Interviewer: A leucine at the very end of the target's chain lies against our nanobody. The target is a bacteriocin immunity protein from Streptococcus: MVSKLKSELKTELMTVLSDCQVKKTSDLHSLFAKYSATLEEAKSEREVITIAAQLSQSLSIYLMGHRYEAPKSVVDFGVWLSKYPSLKRGQLAPLLMLAQSLAGPL

The starting nanobody is: QLQLVESGGGLVQAGGSMRLSCAASGFSSTGAMGWHRQAPGKQRELVAKIFGESTKYDDSVKGRFTISRDNTKNTVYLQMNSLKVEDTAVYYCAARGVDDGYLRRYWGQGTQVTVSS

How do they meet?

Designer: Every structure here is computed, and every verdict on binding is predicted rather than measured. Numbering runs sequentially along each chain, without an antibody scheme. That leucine, target Leu106, lies against binder His36, Lys49, Ala94 and Arg105. The binder's CDR3 loop also pairs its backbone with target Ala70 and Lys72. Each round makes substitutions in the reference, the best binder so far.

Interviewer: Take Lys49 to Leu with Arg96 to Val. For binding, is that an upgrade or a downgrade?

Designer: A large predicted downgrade. Binder Lys49 normally hydrogen-bonds to the backbone of target Gly104, and Arg96 to that of target Tyr68 and Pro105. Neither new side chain can donate such bonds, which may be the trouble, but the variant has no reliable pose to inspect.

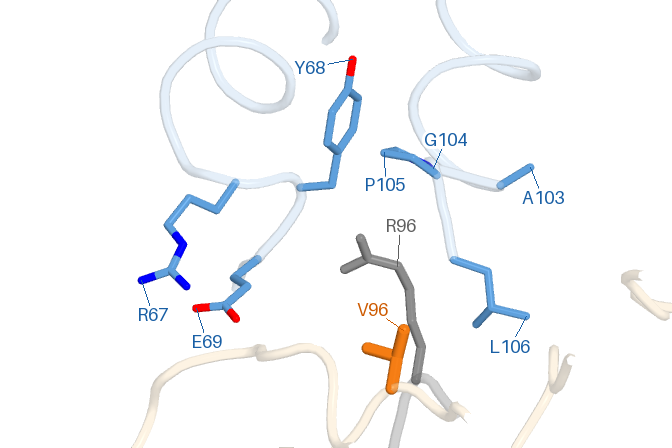
Arg96 to Val, overlaid on the earlier pose, with the old side chain gray, the new one orange, and target residues including Tyr68 and Pro105 blue. Dashes in these pictures mark polar contacts in a single prediction; the text goes by what most predictions agree on, which may be fewer bonds.

Interviewer: With Ser29 to Tyr and Gly101 to Trp, does the binder hold on more tightly?

Designer: Seemingly not; its predicted grip loosens sharply. Binder Ser29 only grazes target Lys72, while Gly101 pairs with that lysine backbone to backbone. Tryptophan might crowd so close an approach, though the variant's placement is too uncertain to blame either substitution.

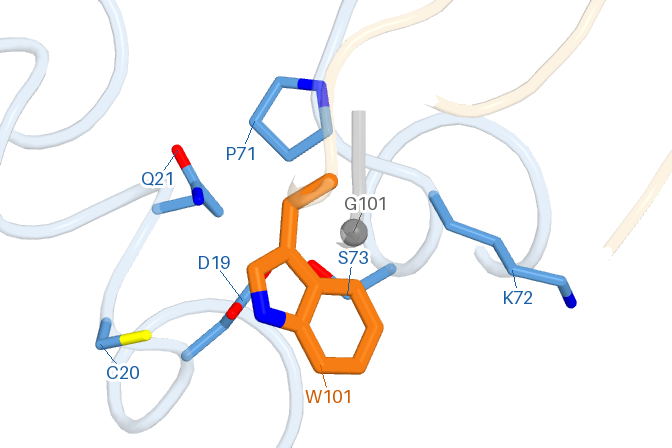
Gly101 to Trp, overlaid on the earlier pose near target Gln21, Pro71 and Lys72.

Interviewer: With Ala32 to Leu and Arg104 to His, is binding lost?

Designer: Yes, predicted binding declines steeply. In the reference, Ala32 brushes target Leu106, and Arg104 forms a salt bridge with target Glu69. No trustworthy complex emerges for the variant, so the cause stays open.

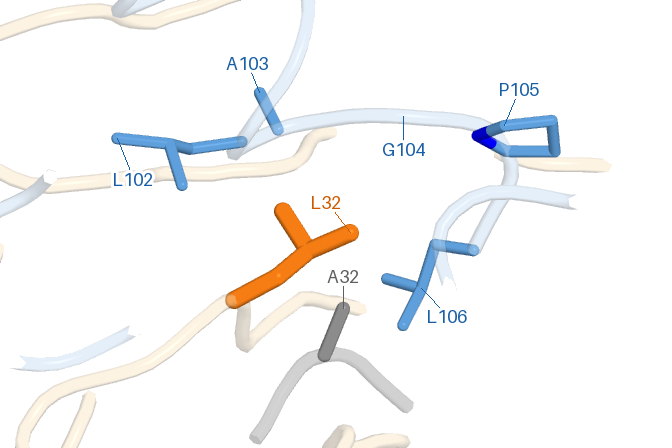
Ala32 to Leu beside target residues Leu102 through Leu106.

Interviewer: Does Leu103 to Val with Arg105 to Asn make a stronger or weaker binder than the reference?

Designer: Stronger, by prediction, and it becomes the reference. Val103 keeps the backbone bond to target Ala70 and rests against target Lys72 as well as Val75. Asn105 gives up the arginine's hold on target Leu106, instead hydrogen-bonding with target Arg67 and Glu69 and touching Pro105. Binder Arg96 also switches a backbone bond from target Pro105 to Leu102. Shorter side chains may let the loop settle closer, but their contributions can't be separated.

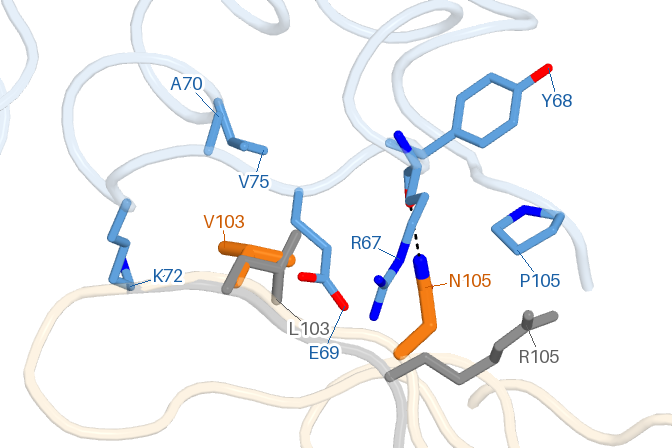
Leu103 to Val and Arg105 to Asn, with target Arg67, Glu69, Ala70, Lys72 and Val75.

Interviewer: Should I expect Met33 to Ile with Tyr102 to Trp to boost binding?

Designer: Yes, a boost is predicted, and both substitutions carry forward. Trp102 covers the same target residues as the tyrosine, Gln21, Glu69, Ala70 and Pro71, and adds a hydrogen bond to Gln21. A broad ring with its own donor plausibly suits this partly polar surface. Binder position 33 makes no lasting contact either way, though it could act indirectly.

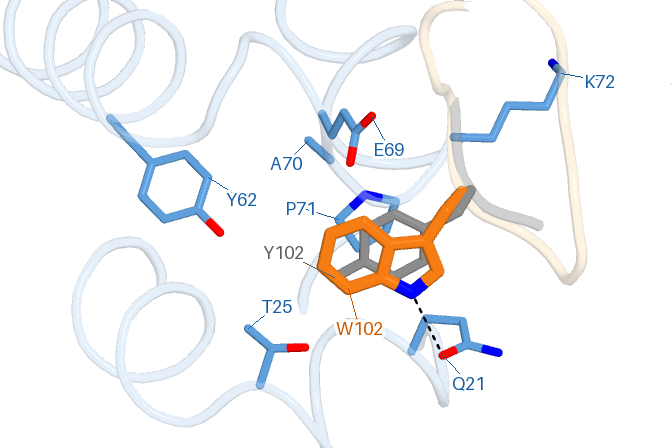
Tyr102 to Trp among target Gln21, Glu69, Ala70 and Pro71.

Interviewer: Is Arg104 to Asn with Asn105 to Ser an upgrade or a downgrade?

Designer: Neither; a predicted sideways move, so the reference stays. Asn104 still leans on target Glu69 without the salt bridge. Ser105 lacks the bond to target Arg67, but its backbone bonds to Glu69. Neither missing interaction seems indispensable.

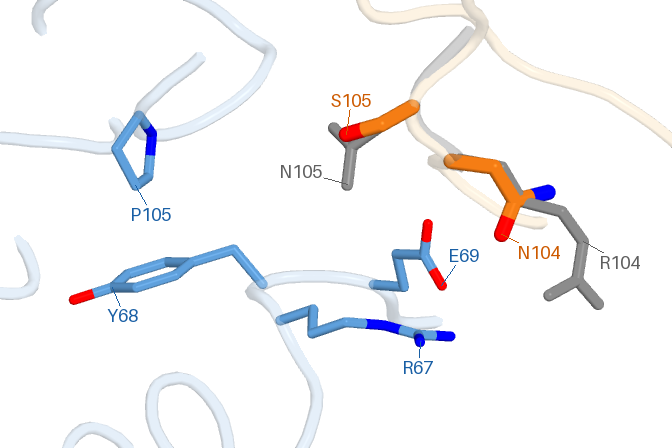
Arg104 to Asn and Asn105 to Ser, with target Arg67, Tyr68 and Glu69.

Interviewer: Does Arg96 to Leu with Arg104 to Asn give a tighter hold?

Designer: Seemingly not; the modelled grip is far looser. Arg96 hydrogen-bonds to the backbones of target Tyr68 and Leu102, whereas leucine merely rests on Leu102. Asn104 hardly reaches target Glu69, although binder Asn105 gains a bond there. Since Asn104 is tolerated in the previous round, I suspect mainly the loss of Arg96.

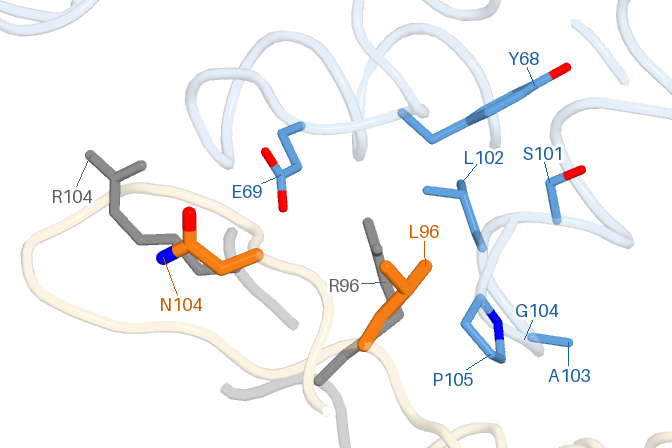
Arg96 to Leu and Arg104 to Asn, with target Tyr68, Glu69 and Leu102.

Interviewer: Now Ile33 to Tyr and Trp102 to Phe. Is binding lost?

Designer: Yes, computed binding declines. Phe102 keeps contact with target Glu69, Ala70 and Pro71 but loses Gln21, as might be expected of a smaller ring with no donor. Tyr33 just skims target Leu106, and binder His36 gains a bond to the backbone of target Pro105, apparently without making up the difference.

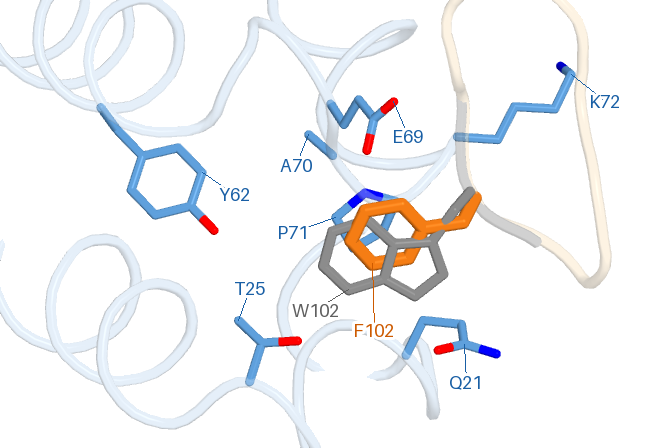
Trp102 to Phe, with target Gln21, Glu69, Ala70 and Pro71.

Interviewer: Is the variant with Lys49 to Trp and Arg104 to Lys stronger or weaker?

Designer: Neither; it is predicted to be about on par with the reference, which stays. Trp49 moves a hydrogen bond from the backbone of target Leu106 to that of Ala103, and lies against target Ala103 and Gly104. Lys104 touches target Glu69 without a salt bridge. Both positions appear to have some latitude.

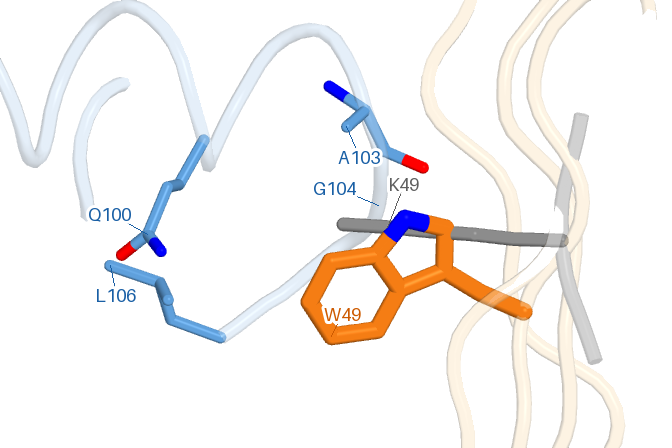
Lys49 to Trp near target Gln100, Ala103, Gly104 and Leu106.

Interviewer: Should I expect a boost from Arg96 to Met with Val103 to Trp?

Designer: No, expect a decline. Met96 still lies against target Tyr68 and Ala103 but makes neither of the arginine's hydrogen bonds. Trp103 retains the valine's contacts with target Ala70, Lys72 and Val75. That suggests a long side chain alone isn't enough at binder position 96.

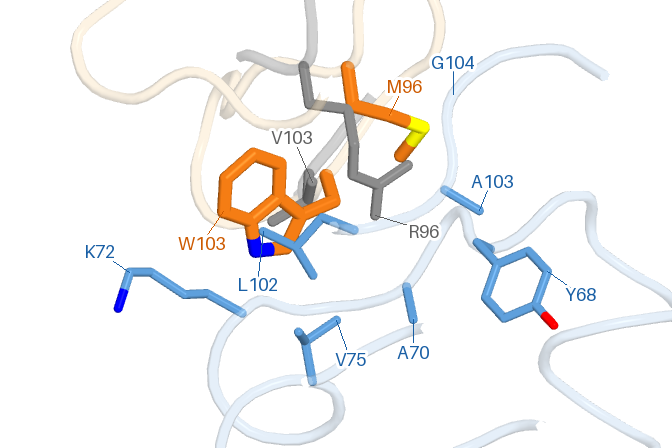
Arg96 to Met and Val103 to Trp, with target Tyr68, Lys72, Val75 and Ala103.

Interviewer: And Arg96 to Leu with Val103 to Leu: upgrade or downgrade?

Designer: A large downgrade in the prediction, with no dependable pose. Leucine at binder position 103 contacts target Ala70 and Val75 in the starting design, so it can fit there. The likelier culprit is Leu96, whose hydrocarbon side chain cannot replace the arginine's bonds to the target backbone.

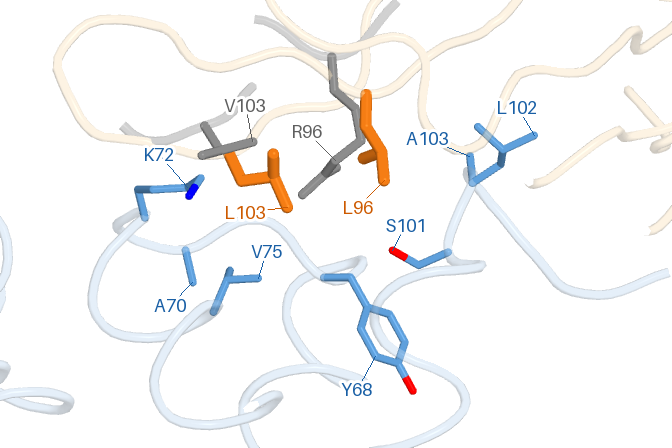
Arg96 to Leu and Val103 to Leu, with target Tyr68, Ala70, Val75 and Leu102.

Interviewer: With Ala94 to Asp and Asp100 to Ser, does it hold on more tightly?

Designer: Seemingly not; the predicted grip stays similar, and neither substitution is kept. Binder positions 94, 36 and 96 all stop pressing against target Leu106. Ser100 only brushes target Gln21, where Asp100 makes a bond through its backbone. These contacts may therefore contribute little.

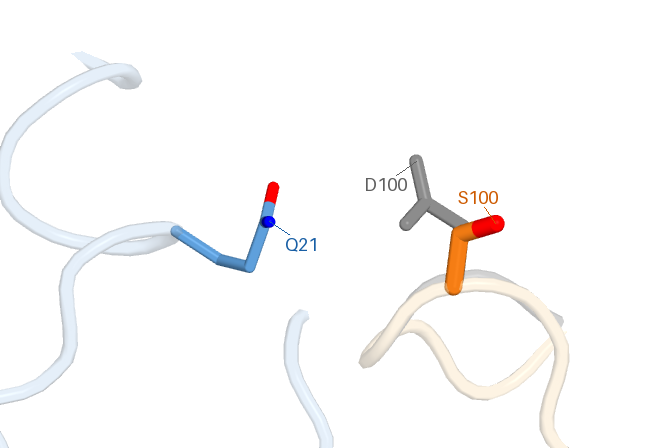
Asp100 to Ser beside target Gln21.

Interviewer: With Arg96 to Met and Trp102 to Tyr, is binding lost?

Designer: Yes, modelled binding declines. Met96 touches target Tyr68 and Leu102 without bonding to them, and Tyr102 covers the tryptophan's patch without the bond to target Gln21. Binder Arg104 also lets go of target Glu69, while Asn105 gains a bond to it. Much of the packing survives, so the missing polar interactions are a plausible cause.

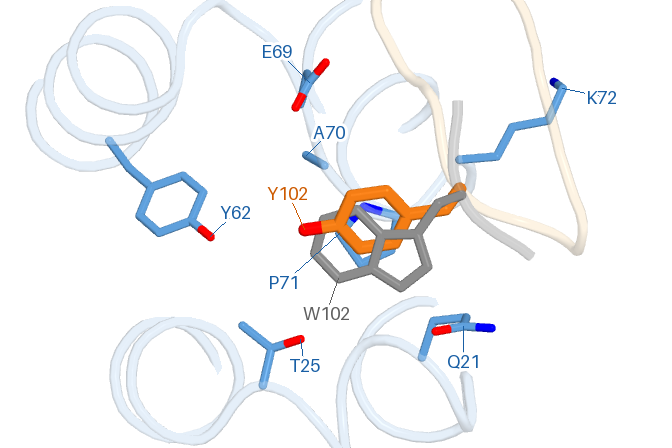
Trp102 to Tyr, with target Gln21, Glu69, Ala70 and Pro71.

Interviewer: Is Arg96 to Asn with Asn105 to Thr stronger or weaker than the reference?

Designer: Weaker, as computed. Asn96 is polar but probably too short to reach the arginine's bonding partners, and it only grazes target Leu102, Ala103 and Leu106. Thr105 sits against target Pro105 and lacks the bond to target Arg67, which could also contribute.

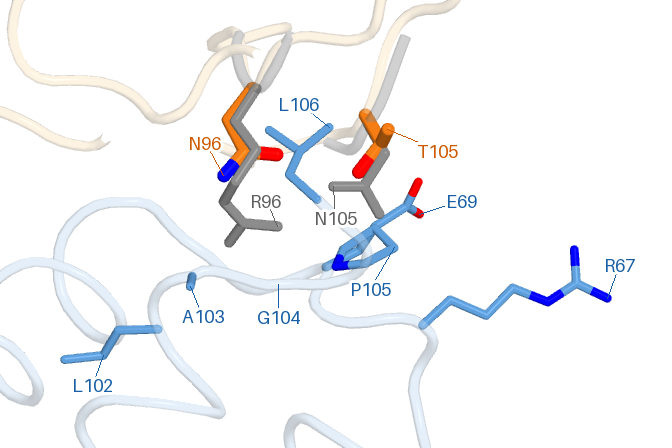
Arg96 to Asn and Asn105 to Thr, with target Arg67, Leu102 and Pro105.

Interviewer: Should Trp102 to Val with Arg104 to Tyr boost binding?

Designer: No, expect a steep decline. The variant can't be placed with confidence. Valine is presumably too small to span target Gln21 and Pro71 as tryptophan does. The salt bridge to target Glu69 is dispensable in other rounds, though a bulky Tyr104 might bring its own problems.

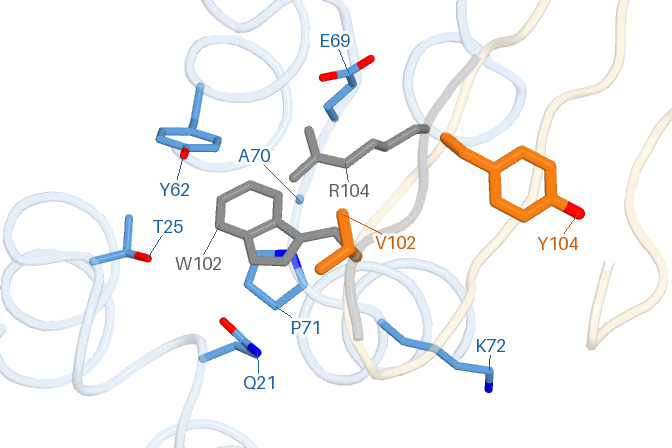
Trp102 to Val and Arg104 to Tyr, overlaid on the earlier pose near target Gln21, Glu69 and Pro71.

Interviewer: Is Arg96 to Tyr with Trp102 to Gln an upgrade or a downgrade?

Designer: A predicted downgrade, and the nanobody docks differently. Tyr96 lies against target Met97, Gln100, Ser101 and Leu106, without the arginine's backbone bonds. Gln102 leaves the tryptophan's patch and just reaches target Ala93. Together, the two replaced side chains seem to help set the orientation.

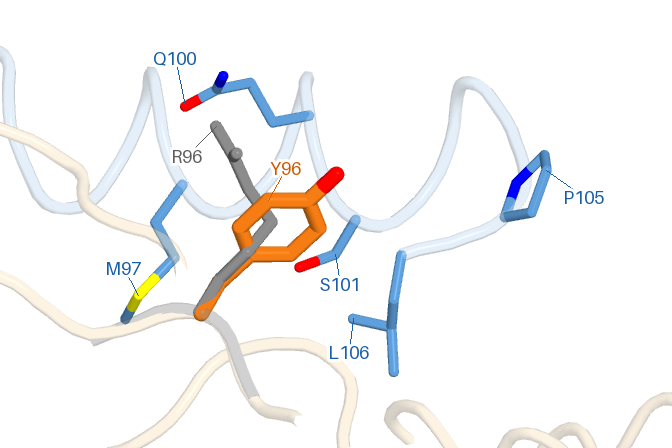
Arg96 to Tyr, with the old binder overlaid on the new pose near target Met97, Gln100, Ser101 and Leu106.

Interviewer: Does Arg96 to Asn with Trp102 to Tyr tighten the hold?

Designer: Seemingly not; the computed grip loosens. Asn96 rests on target Leu106 with no bond to target Tyr68 or Leu102. Tyr102 again keeps the packing but drops the bond to target Gln21. A new contact between binder Lys49 and target Ala103 apparently doesn't compensate.

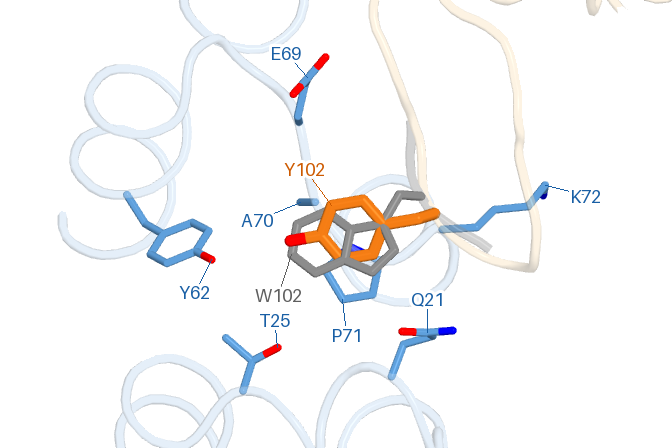
Trp102 to Tyr beside target Gln21, Thr25, Glu69 and Pro71.

Interviewer: What about Trp102 to Lys with Asn105 to Ala? Is binding lost?

Designer: Yes, predicted binding falls sharply, leaving no convincing pose. Lysine offers no flat ring to lay over target Ala70 and Pro71, and alanine's side chain can't bond to target Arg67. The Ser105 variant manages without that bond, so losing the tryptophan probably matters more.

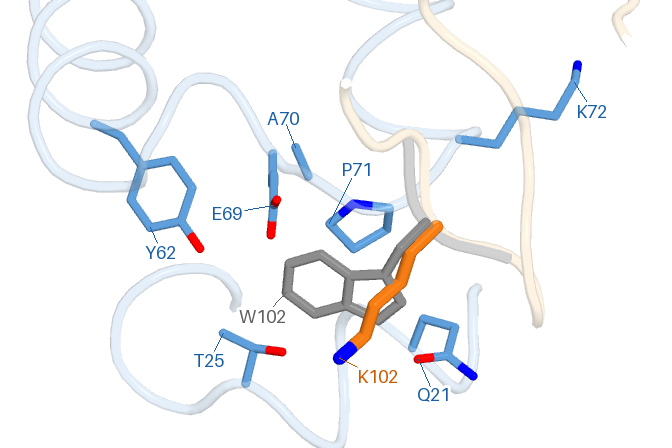
Trp102 to Lys, with target Gln21, Glu69, Ala70 and Pro71.

Interviewer: Does Ser29 to Gly with Gly97 to Asp make a stronger or weaker binder?

Designer: Stronger, in the prediction, and it becomes the reference. Neither position has a lasting target contact before or after, so direct contacts don't explain the gain. Adding or removing glycine changes which shapes a loop can adopt, but any such effect here is conjecture.

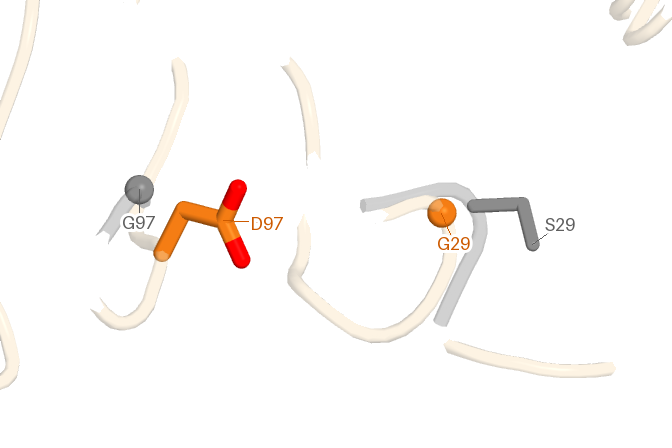
Ser29 to Gly and Gly97 to Asp, with the old binder overlaid on the new pose and no target residue close enough to draw.

Interviewer: Which design comes out best overall?

Designer: That one, which is predicted to bind far better than the start. It carries Ser29 to Gly, Met33 to Ile, Gly97 to Asp, Tyr102 to Trp, Leu103 to Val and Arg105 to Asn, and its interface is modelled with confidence.

Its sequence is: QLQLVESGGGLVQAGGSMRLSCAASGFSGTGAIGWHRQAPGKQRELVAKIFGESTKYDDSVKGRFTISRDNTKNTVYLQMNSLKVEDTAVYYCAARDVDDGWVRNYWGQGTQVTVSS

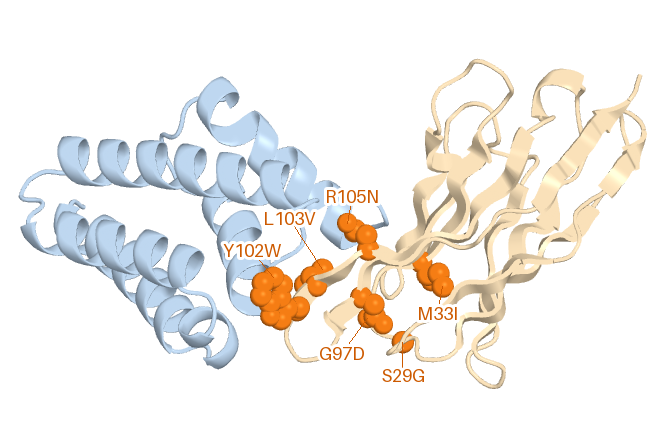
The whole final complex, with the target pale blue, the binder pale orange, and side chains that differ from the start as orange spheres.

Interviewer: So what does this target want from a binder?

Designer: The predictions favor a CDR3 that hydrogen-bonds to exposed target backbone. Binder position 96 wants arginine, a long donor, which in the final model reaches target Tyr68 and Ser101. Position 102 does best with tryptophan, bonding to target Gln21 and covering Thr25, Glu69, Ala70 and Pro71. On either side, binder Gly101 and Val103 pair with the backbones of target Lys72 and Ala70, while a small polar residue suits binder position 105. Binder positions 49 and 104 allow more variety.

Because the substitutions come in pairs, these individual preferences are inferences. Still, the predictions argue against bulk at binder position 101, smaller or nonaromatic side chains at 102, and above all short or hydrophobic replacements for Arg96.